# Designing a minibinder against a Flavobacteriaceae OmpA-like domain

A loop phenylalanine, with a pair of aspartates as its neighbours, is the landmark of this site on an OmpA-like domain-containing protein from Flavobacteriaceae. All the structures and binding outcomes here came from computation, not from measurement.

Target sequence: MIQVTQGDDLAKVFKIENIYFDFDKSNIRYDASVQLAKILEVMQEYPKMKIDVRSHTDSRGSDSYNMALSDRRVKSTIKWLIANGVSADRLTGRGYGESQLTNHCSNGVDCSKEEHQANRRSEFIIVSME

Starting 70-residue binder: GGDFDFNLDENMTPAQAIELIFKFVASQKEKPPKEVKRILARIKKRPGKFTAKELLELFREVAREYGYFN

Computed backbone of the complex, before any changes:
């Protein structure tokens, strides 16, 4: 039985895969749209659910560059969801750049491609079920 | 490999964008792939031909040739 509560990442709870962007781009690729369609299905099943969309980069780049890039990516993600039928009042979000890394791979640390990839992610945090 | 610290600014001048491209390639452990060499040669031949927007797109192509994501 899948339980859904405030604070959960919708994608992790429903095992929806991460969405990816091309280098320095914020457009929604086709493969990302397949995963976002699954987010849309869950939000249709829970019609009062509101989510906070978050985007993260790896640490390669200045803080300000990564903040702006991730913010554009959130905006693109939200626009896609609205265009596909989610009411705007159900969506909030912003970019986080490199401010919430999942590992030790901060600026200047020599890390593998896989370690950097772990930080490149989007989150769909449930903020309300009402 | 070592990380490249980007500071991409959409308002870069063409000269700044060219510098970014060449610094990025120089920072890579791998020798430039053939397609990257062709891009660098095009820029070296006529650096004034390109707008900053065009150079940033060339940078994205260069990054993709190295398998780079962010």
């Amino acid at each position: 039985m899948i339980q859904v509560t405030q604070g959960d990442d919708l994608a992790k709870v429903f095992k929806i895969e991460n969405i990816y962007f091309d280098f320095d781009k914020s457009n929604i690729r086709y493969d990302a749209s397949v995963q976002l369609a699954k987010i849309l299905e869950v939000m249709q099943e829970y019609p009062k659910m509101k989510i906070d969309v978050r985007s993260h980069t790896d640490s390669r780049g200045s803080d300000s560059y990564n903040m702006a890039l991730s913010d554009r990516r959130v905006k693109s993600t939200i626009k896609w969801l609205i265009a596909n039928g989610v009411s705007a009042d159900r969506l909030t979000g912003r970019g986080y750049g490199e401010s919430q890394l999942t590992n030790h791979c901060s600026n200047g640390v020599d890390c593998s491609k896989e370690e950097h990839q772990a930080n490149r992610r989007s989150e769909f945090i449930i903020v309300s079920m009402e | 490999g070592g990380d490249f610290d980007f500071n991409l600014d959409e308002n870069m001048t063409p000269a700044q964008a060219i510098e970014l491209i060449f610094k990025f390639v120089a920072s890579q452990k791998e020798k430039p792939p053939k397609e990257v060499k062709r891009i660098l040669a095009r820029i070296k031949k006529r650096p004034g031909k390109f707008t900053a927007k065009e150079l940033l797109e060339l940078f994205r192509e260069v990054a993709r040739e190295y398998g780079y994501f962010n």

That phenylalanine, target Phe23, was surrounded by binder Phe6 from the N-terminal loop, Phe59 and Ala63 from helix 3, and Tyr68 and Asn70 from the C-terminal tail. The starting design served as the first running best, and all mutations were in the binder.

## 1. Asn7 and Asn70

Aspartate in place of Asn7, with glutamine in place of Asn70, ranked lower than the start. No reliable pose emerged. Asn7 had only grazed the target, whereas Asn70 had hydrogen-bonded to target Tyr65, Arg73 and the Asp24 backbone. A longer amide may have overshot those partners.

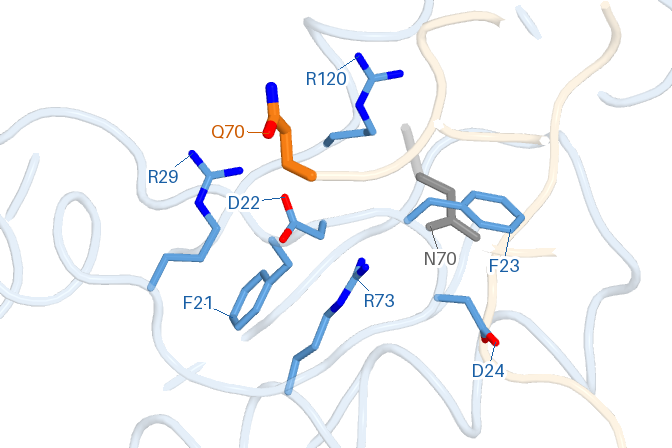
Glutamine (orange) in place of Asn70 (gray), overlaid on the earlier pose, with target residues including Phe23, Asp24 and Arg73 (blue). Only one of the repeated predictions is pictured each time, with dashes for its possible hydrogen bonds; the description keeps to bonds found in a majority of the models.

## 2. Ala63 and Tyr68

Predicted binding was weaker with glycine in place of Ala63 and phenylalanine in place of Tyr68. Both original residues had rested against target Phe23, and the variant could not be placed with confidence. Glycine removes a methyl group and tends to loosen helices, either of which could have mattered.

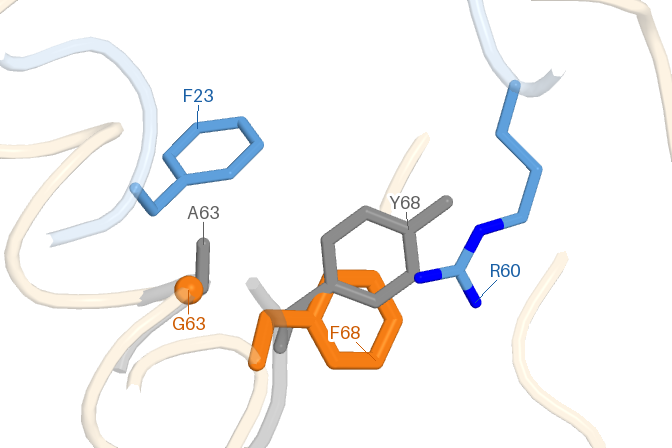
Binder Gly63 and Phe68 on the earlier pose, with target Phe23 and Arg60.

## 3. Glu57 and Ala63

Leucine in place of Glu57, plus glutamine in place of Ala63, was expected to hurt. Both sit on helix 3, where Glu57 had merely brushed target Lys25. The new pose was uncertain, but glutamine may have been too large for alanine's space beside target Phe23.

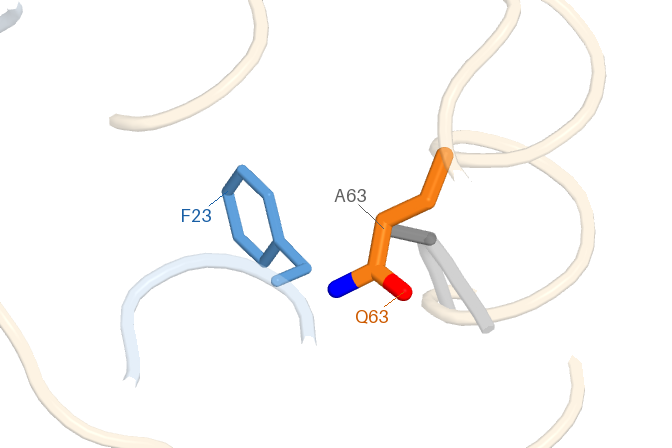
Glutamine in place of Ala63, with target Phe23.

## 4. Phe69 and Asn70

Putting glutamine in place of Phe69 and phenylalanine in place of Asn70 was predicted to be harmful. No dependable complex resulted. The tail gave up both the ring that lay against target Arg120 and the terminal amide's hydrogen bonds, so it plausibly had its polar and aromatic groups in less suitable places.

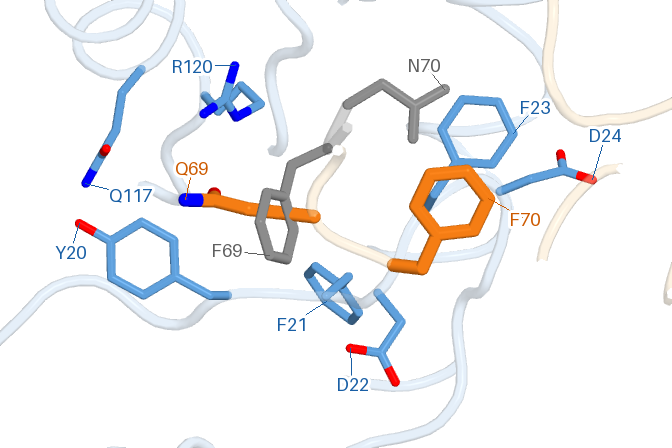
Binder Gln69 and Phe70 on the earlier pose, with target Phe23, Asp24 and Arg120.

## 5. Phe4 and Asn7

The variant with leucine in place of Phe4 and aspartate in place of Asn7 ranked lower. Its placement was unresolved. In the N-terminal loop, Phe4 had only skimmed target Arg60 and Gly61, and Asn7 target Ser62 and Tyr65. Such faint contacts did not explain the result.

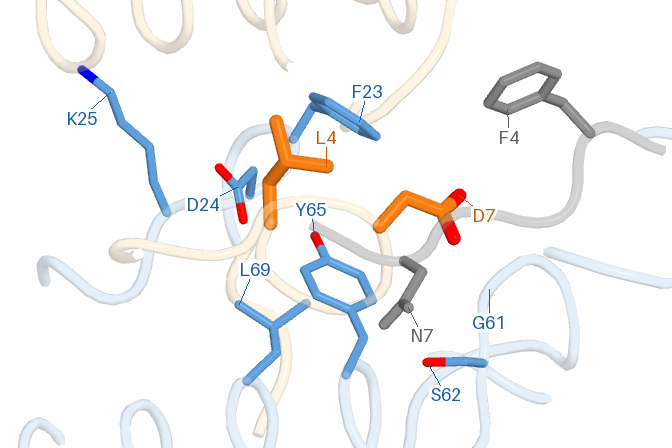
Binder Leu4 and Asp7 on the earlier pose, with target Gly61, Ser62 and Tyr65.

## 6. Asn7 and Phe69

Glutamate in place of Asn7 and serine in place of Phe69 weakened predicted binding. The pose was left in doubt. Serine cannot offer target Arg120 the broad face of a ring, although the added negative charge at position 7 may also have contributed.

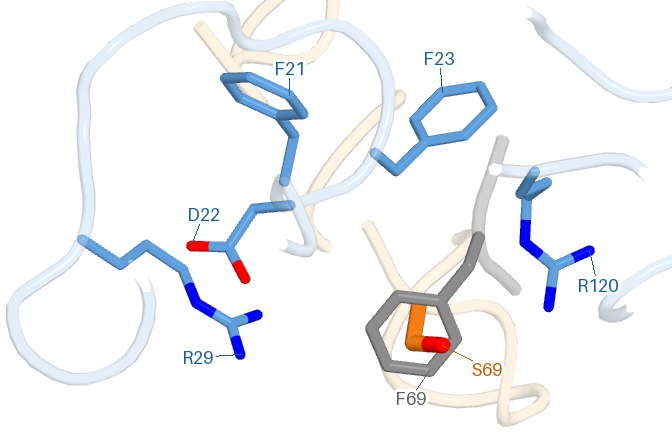
Binder Ser69 on the earlier pose, with target Asp22, Phe23 and Arg120.

## 7. Leu8 and Tyr68

Alanine in place of Leu8, together with methionine in place of Tyr68, was expected to hurt. Loop residue Leu8 had leaned on target Asp24 and Tyr65, and Tyr68 on target Phe23 and Arg60. Both patches may have lost packing, though there was no trustworthy structure to check.

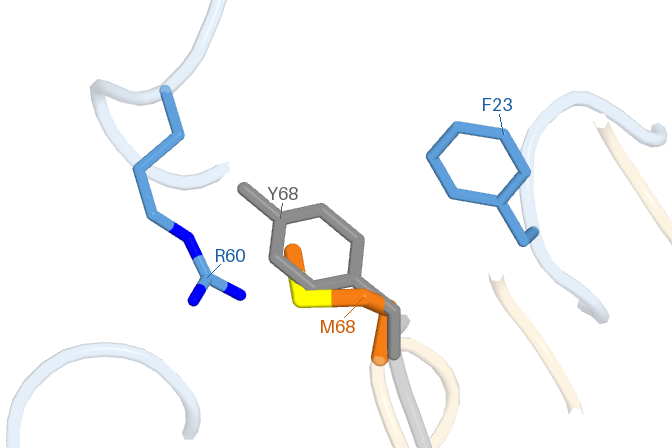
Binder Met68 on the earlier pose, with target Phe23 and Arg60.

## 8. Leu8 and Glu57

With isoleucine in place of Leu8 and tyrosine in place of Glu57, the design ranked lower. It found no convincing orientation. Isoleucine branches closer to the backbone and perhaps fitted target Tyr65 less well, while tyrosine removed a negative charge near target Lys25.

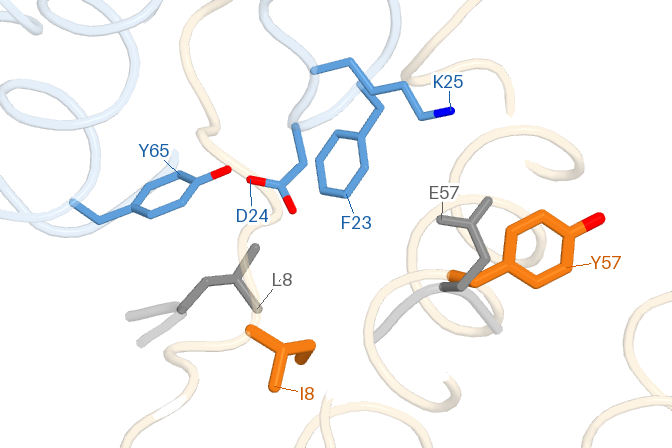
Binder Ile8 and Tyr57 on the earlier pose, with target Asp24, Lys25 and Tyr65.

## 9. Phe4 and Asn70

Tryptophan in place of Phe4 and serine in place of Asn70 were predicted to be harmful as a pair. The new contacts could not be assigned. Serine may have been too short to span asparagine's hydrogen-bonding partners, and the larger ring at position 4 could have crowded the loop.

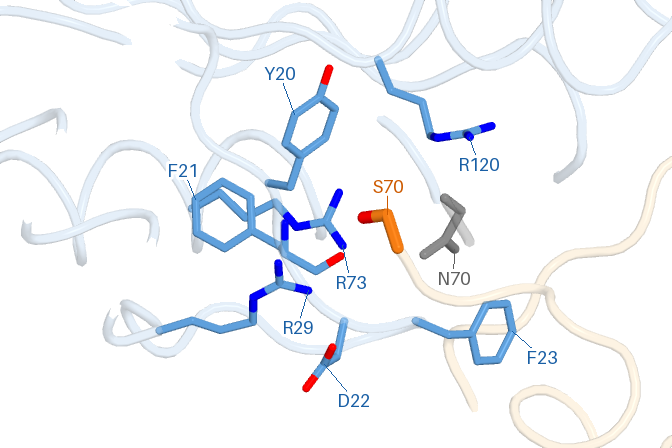
Binder Ser70 on the earlier pose, with target Phe23 and Arg73.

## 10. Phe6 and Leu8

Predicted binding was weaker with tyrosine in place of Phe6 and glutamate in place of Leu8. The complex was poorly defined. Phe6 had nestled among target Phe23, Gly61 and Tyr65, where a hydroxyl might not fit, and glutamate risked repulsion from target Asp24.

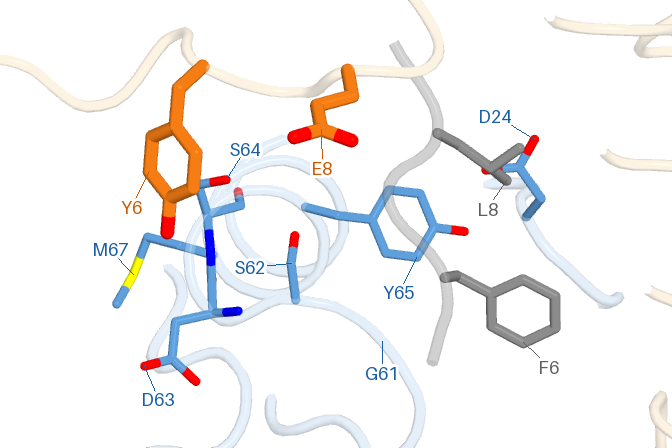
Binder Tyr6 and Glu8 on the earlier pose, with target Asp24, Gly61 and Tyr65.

## 11. Asp3 and Tyr68

Glutamine in place of Asp3, combined with alanine in place of Tyr68, ranked lower. Both original residues had touched target Arg60, from opposite ends of the binder chain. With no credible pose, the loss of a complementary charge and an aromatic surface remained only a likely explanation.

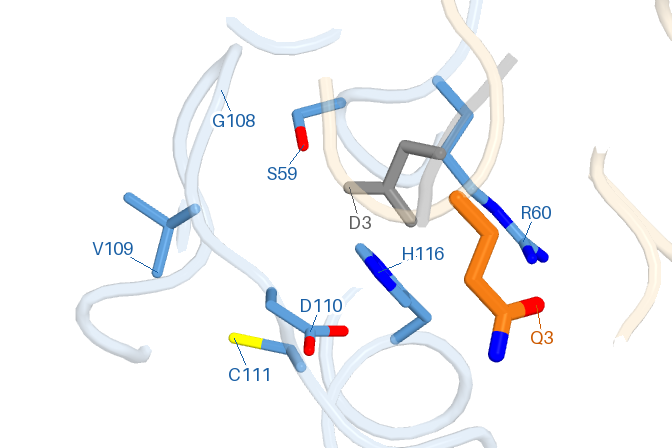
Glutamine in place of Asp3, with target Ser59, Arg60 and Asp110.

## 12. Phe6 and Arg60

The combination of leucine in place of Phe6 and alanine in place of Arg60 was expected to hurt. Its binding geometry was unclear. The binder's own Arg60, on helix 3, had formed a salt bridge with target Asp24, which alanine cannot make. Leucine also offered less surface to target Phe23 and Tyr65.

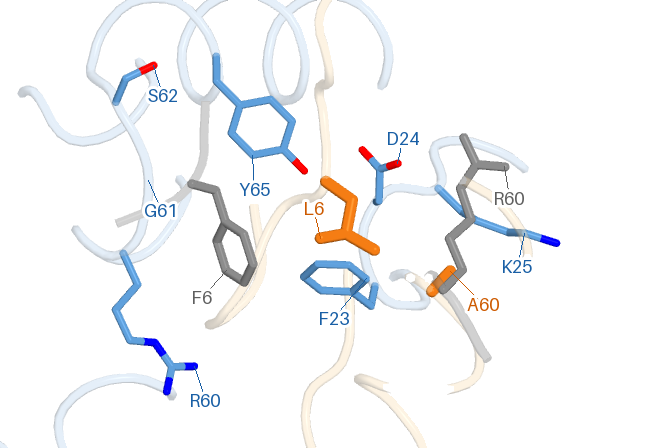
Binder Leu6 and Ala60 on the earlier pose, with target Phe23, Asp24, Lys25 and Tyr65.

## 13. Tyr68 and Phe69

With phenylalanine in place of Tyr68 and tyrosine in place of Phe69, the design ranked higher and became the running best. Phe68 still lay against target Phe23 and Arg60. Tyr69 kept the contact with target Arg120 and the backbone hydrogen bond to target Arg60, and also reached target Asp22.

A ring with a polar tip may suit that charged patch, although neither mutation was tested alone. The result also pointed to Gly63 as the likelier problem in variant 2.

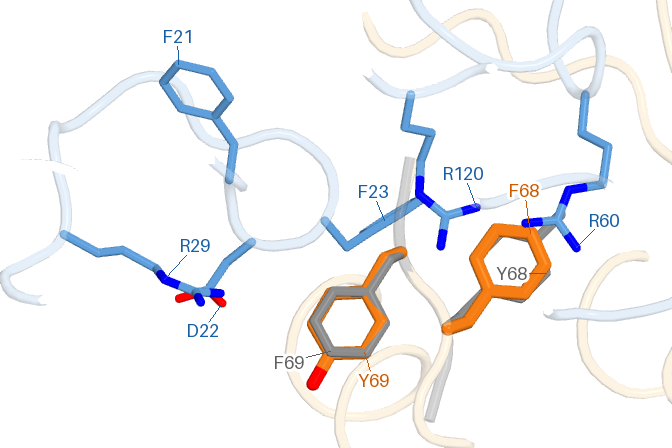
Binder Phe68 and Tyr69, with target Asp22, Phe23, Arg60 and Arg120.

## 14. Leu8 and Phe59

Tryptophan in place of Leu8 and tyrosine in place of Phe59 made predicted binding far weaker than in the new running best. Both replaced residues had touched target Phe23 in that design. Enlarging them may have overcrowded the cluster, but the variant's pose was too uncertain to tell.

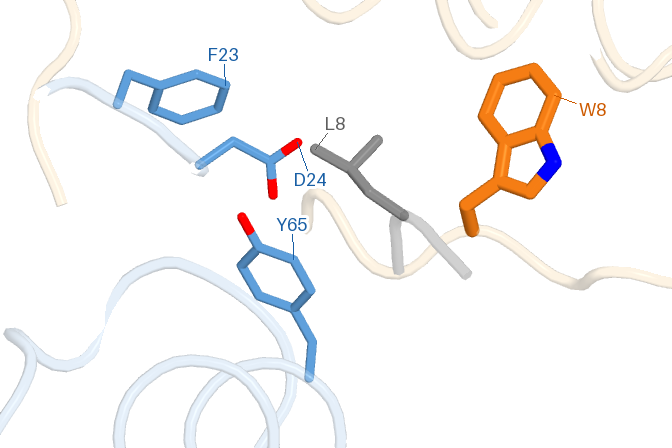
Tryptophan in place of Leu8, with target Phe23, Asp24 and Tyr65.

## 15. Lys29 and Phe68

Arginine in place of Lys29, with tyrosine in place of Phe68, was expected to help greatly, and both were carried forward. Loop residue Lys29 had made a salt bridge with target Asp110. Arginine kept it, added a hydrogen bond to that residue's backbone, and lay along target Asp110, Cys111 and Ser112. Its flat guanidinium group, rich in hydrogen-bond donors, probably suited this loop. The restored Tyr68 only grazed target Phe23.

Elsewhere, binder Gly2 and Phe4 gained backbone-to-backbone hydrogen bonds with target Ser62, and Phe4 settled against target Arg60. Binder Phe6 lost contact with target Arg60 and Gly61, as did Leu8 with target Phe23. The gain may therefore have reflected a wider rearrangement, and neither mutation could take sole credit.

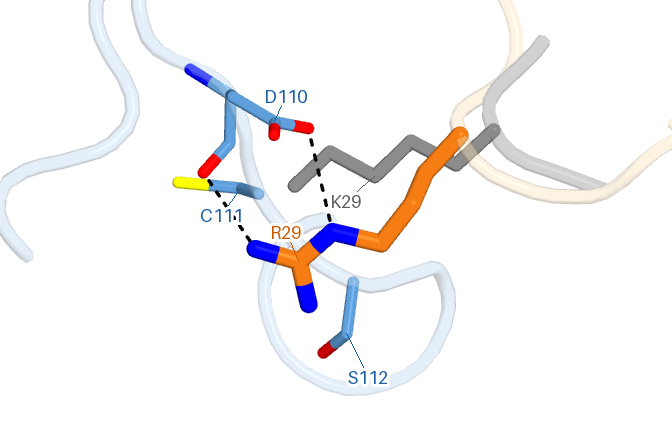
Arginine in place of Lys29, with the old binder laid onto the new pose beside target Asp110, Cys111 and Ser112.

## 16. Asn7 and Phe59

Glutamine in place of Asn7, plus valine in place of Phe59, ranked far lower than the running best. No firm pose was found. Asn7 had by then come to rest on target Tyr65, a fit that a longer side chain might disturb. Valine, short and poorly suited to helices, probably covered less of target Phe23.

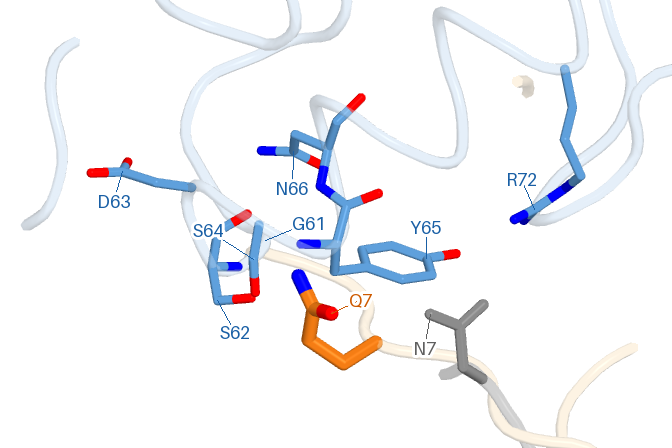
Binder Gln7 on the earlier pose, with target Ser62, Ser64 and Tyr65.

## 17. Gln28 and Arg29

Glutamate in place of Gln28 and lysine in place of Arg29 were together predicted to be very harmful. The binder could not be reliably positioned. Gln28 had hydrogen-bonded to target Arg60, so an acid there might seem attractive, but it also added negative charge to a loop facing target Asp110. Lysine presumably gave up arginine's extra contacts.

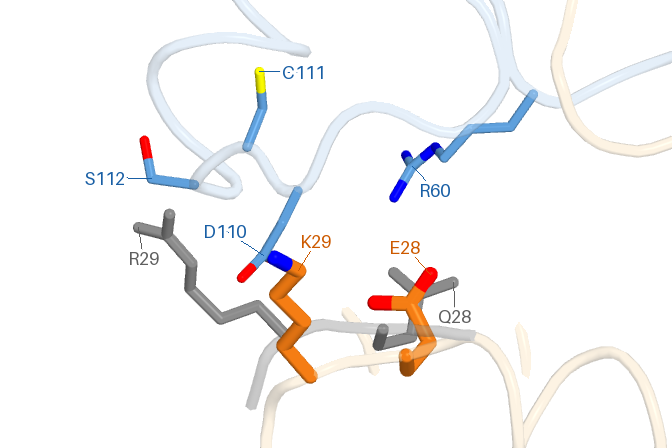
Binder Glu28 and Lys29 on the earlier pose, with target Arg60, Asp110, Cys111 and Ser112.

## What this target wants from a binder

Variant 15 was the overall best and ranked far higher than the start, with a confidently predicted interface. Its net mutations were arginine in place of Lys29 and tyrosine in place of Phe69.

Final sequence: GGDFDFNLDENMTPAQAIELIFKFVASQREKPPKEVKRILARIKKRPGKFTAKELLELFREVAREYGYYN

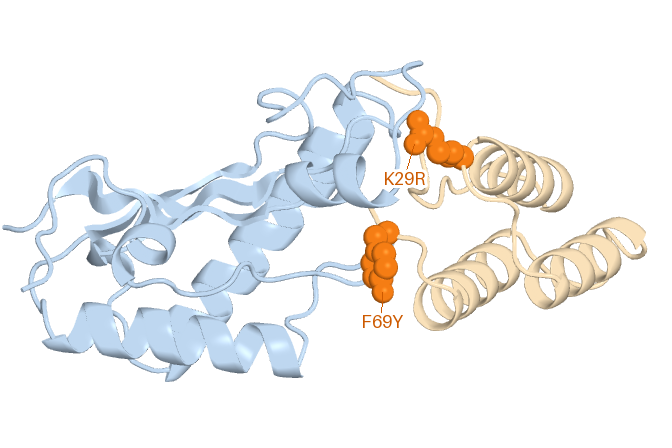
The final complex, with the target pale blue, the binder pale orange and the changed side chains, Arg29 and Tyr69, as orange spheres.

The predictions favored a close hydrophobic enclosure for target Phe23, built from binder Phe6, Phe24, Phe59 and the small Ala63. Polar groups anchored its edges: binder Arg60 paired with target Asp24, and Asn70 hydrogen-bonded to target Asp24, Tyr65 and Arg73. Farther out, they favored arginine at 29 for the target's Asp110 loop, glutamine at 28 for target Arg60, tyrosine at 69 against target Arg120, and an N-terminal backbone able to pair with target Ser62.

Because the mutations came in pairs, the warnings for single positions are inferences. The predictions disfavored variants that resized positions 6, 59 or 63, replaced Asn7, Leu8 or Asn70, removed the ring at 68 or 69, or gave up either salt-bridging arginine.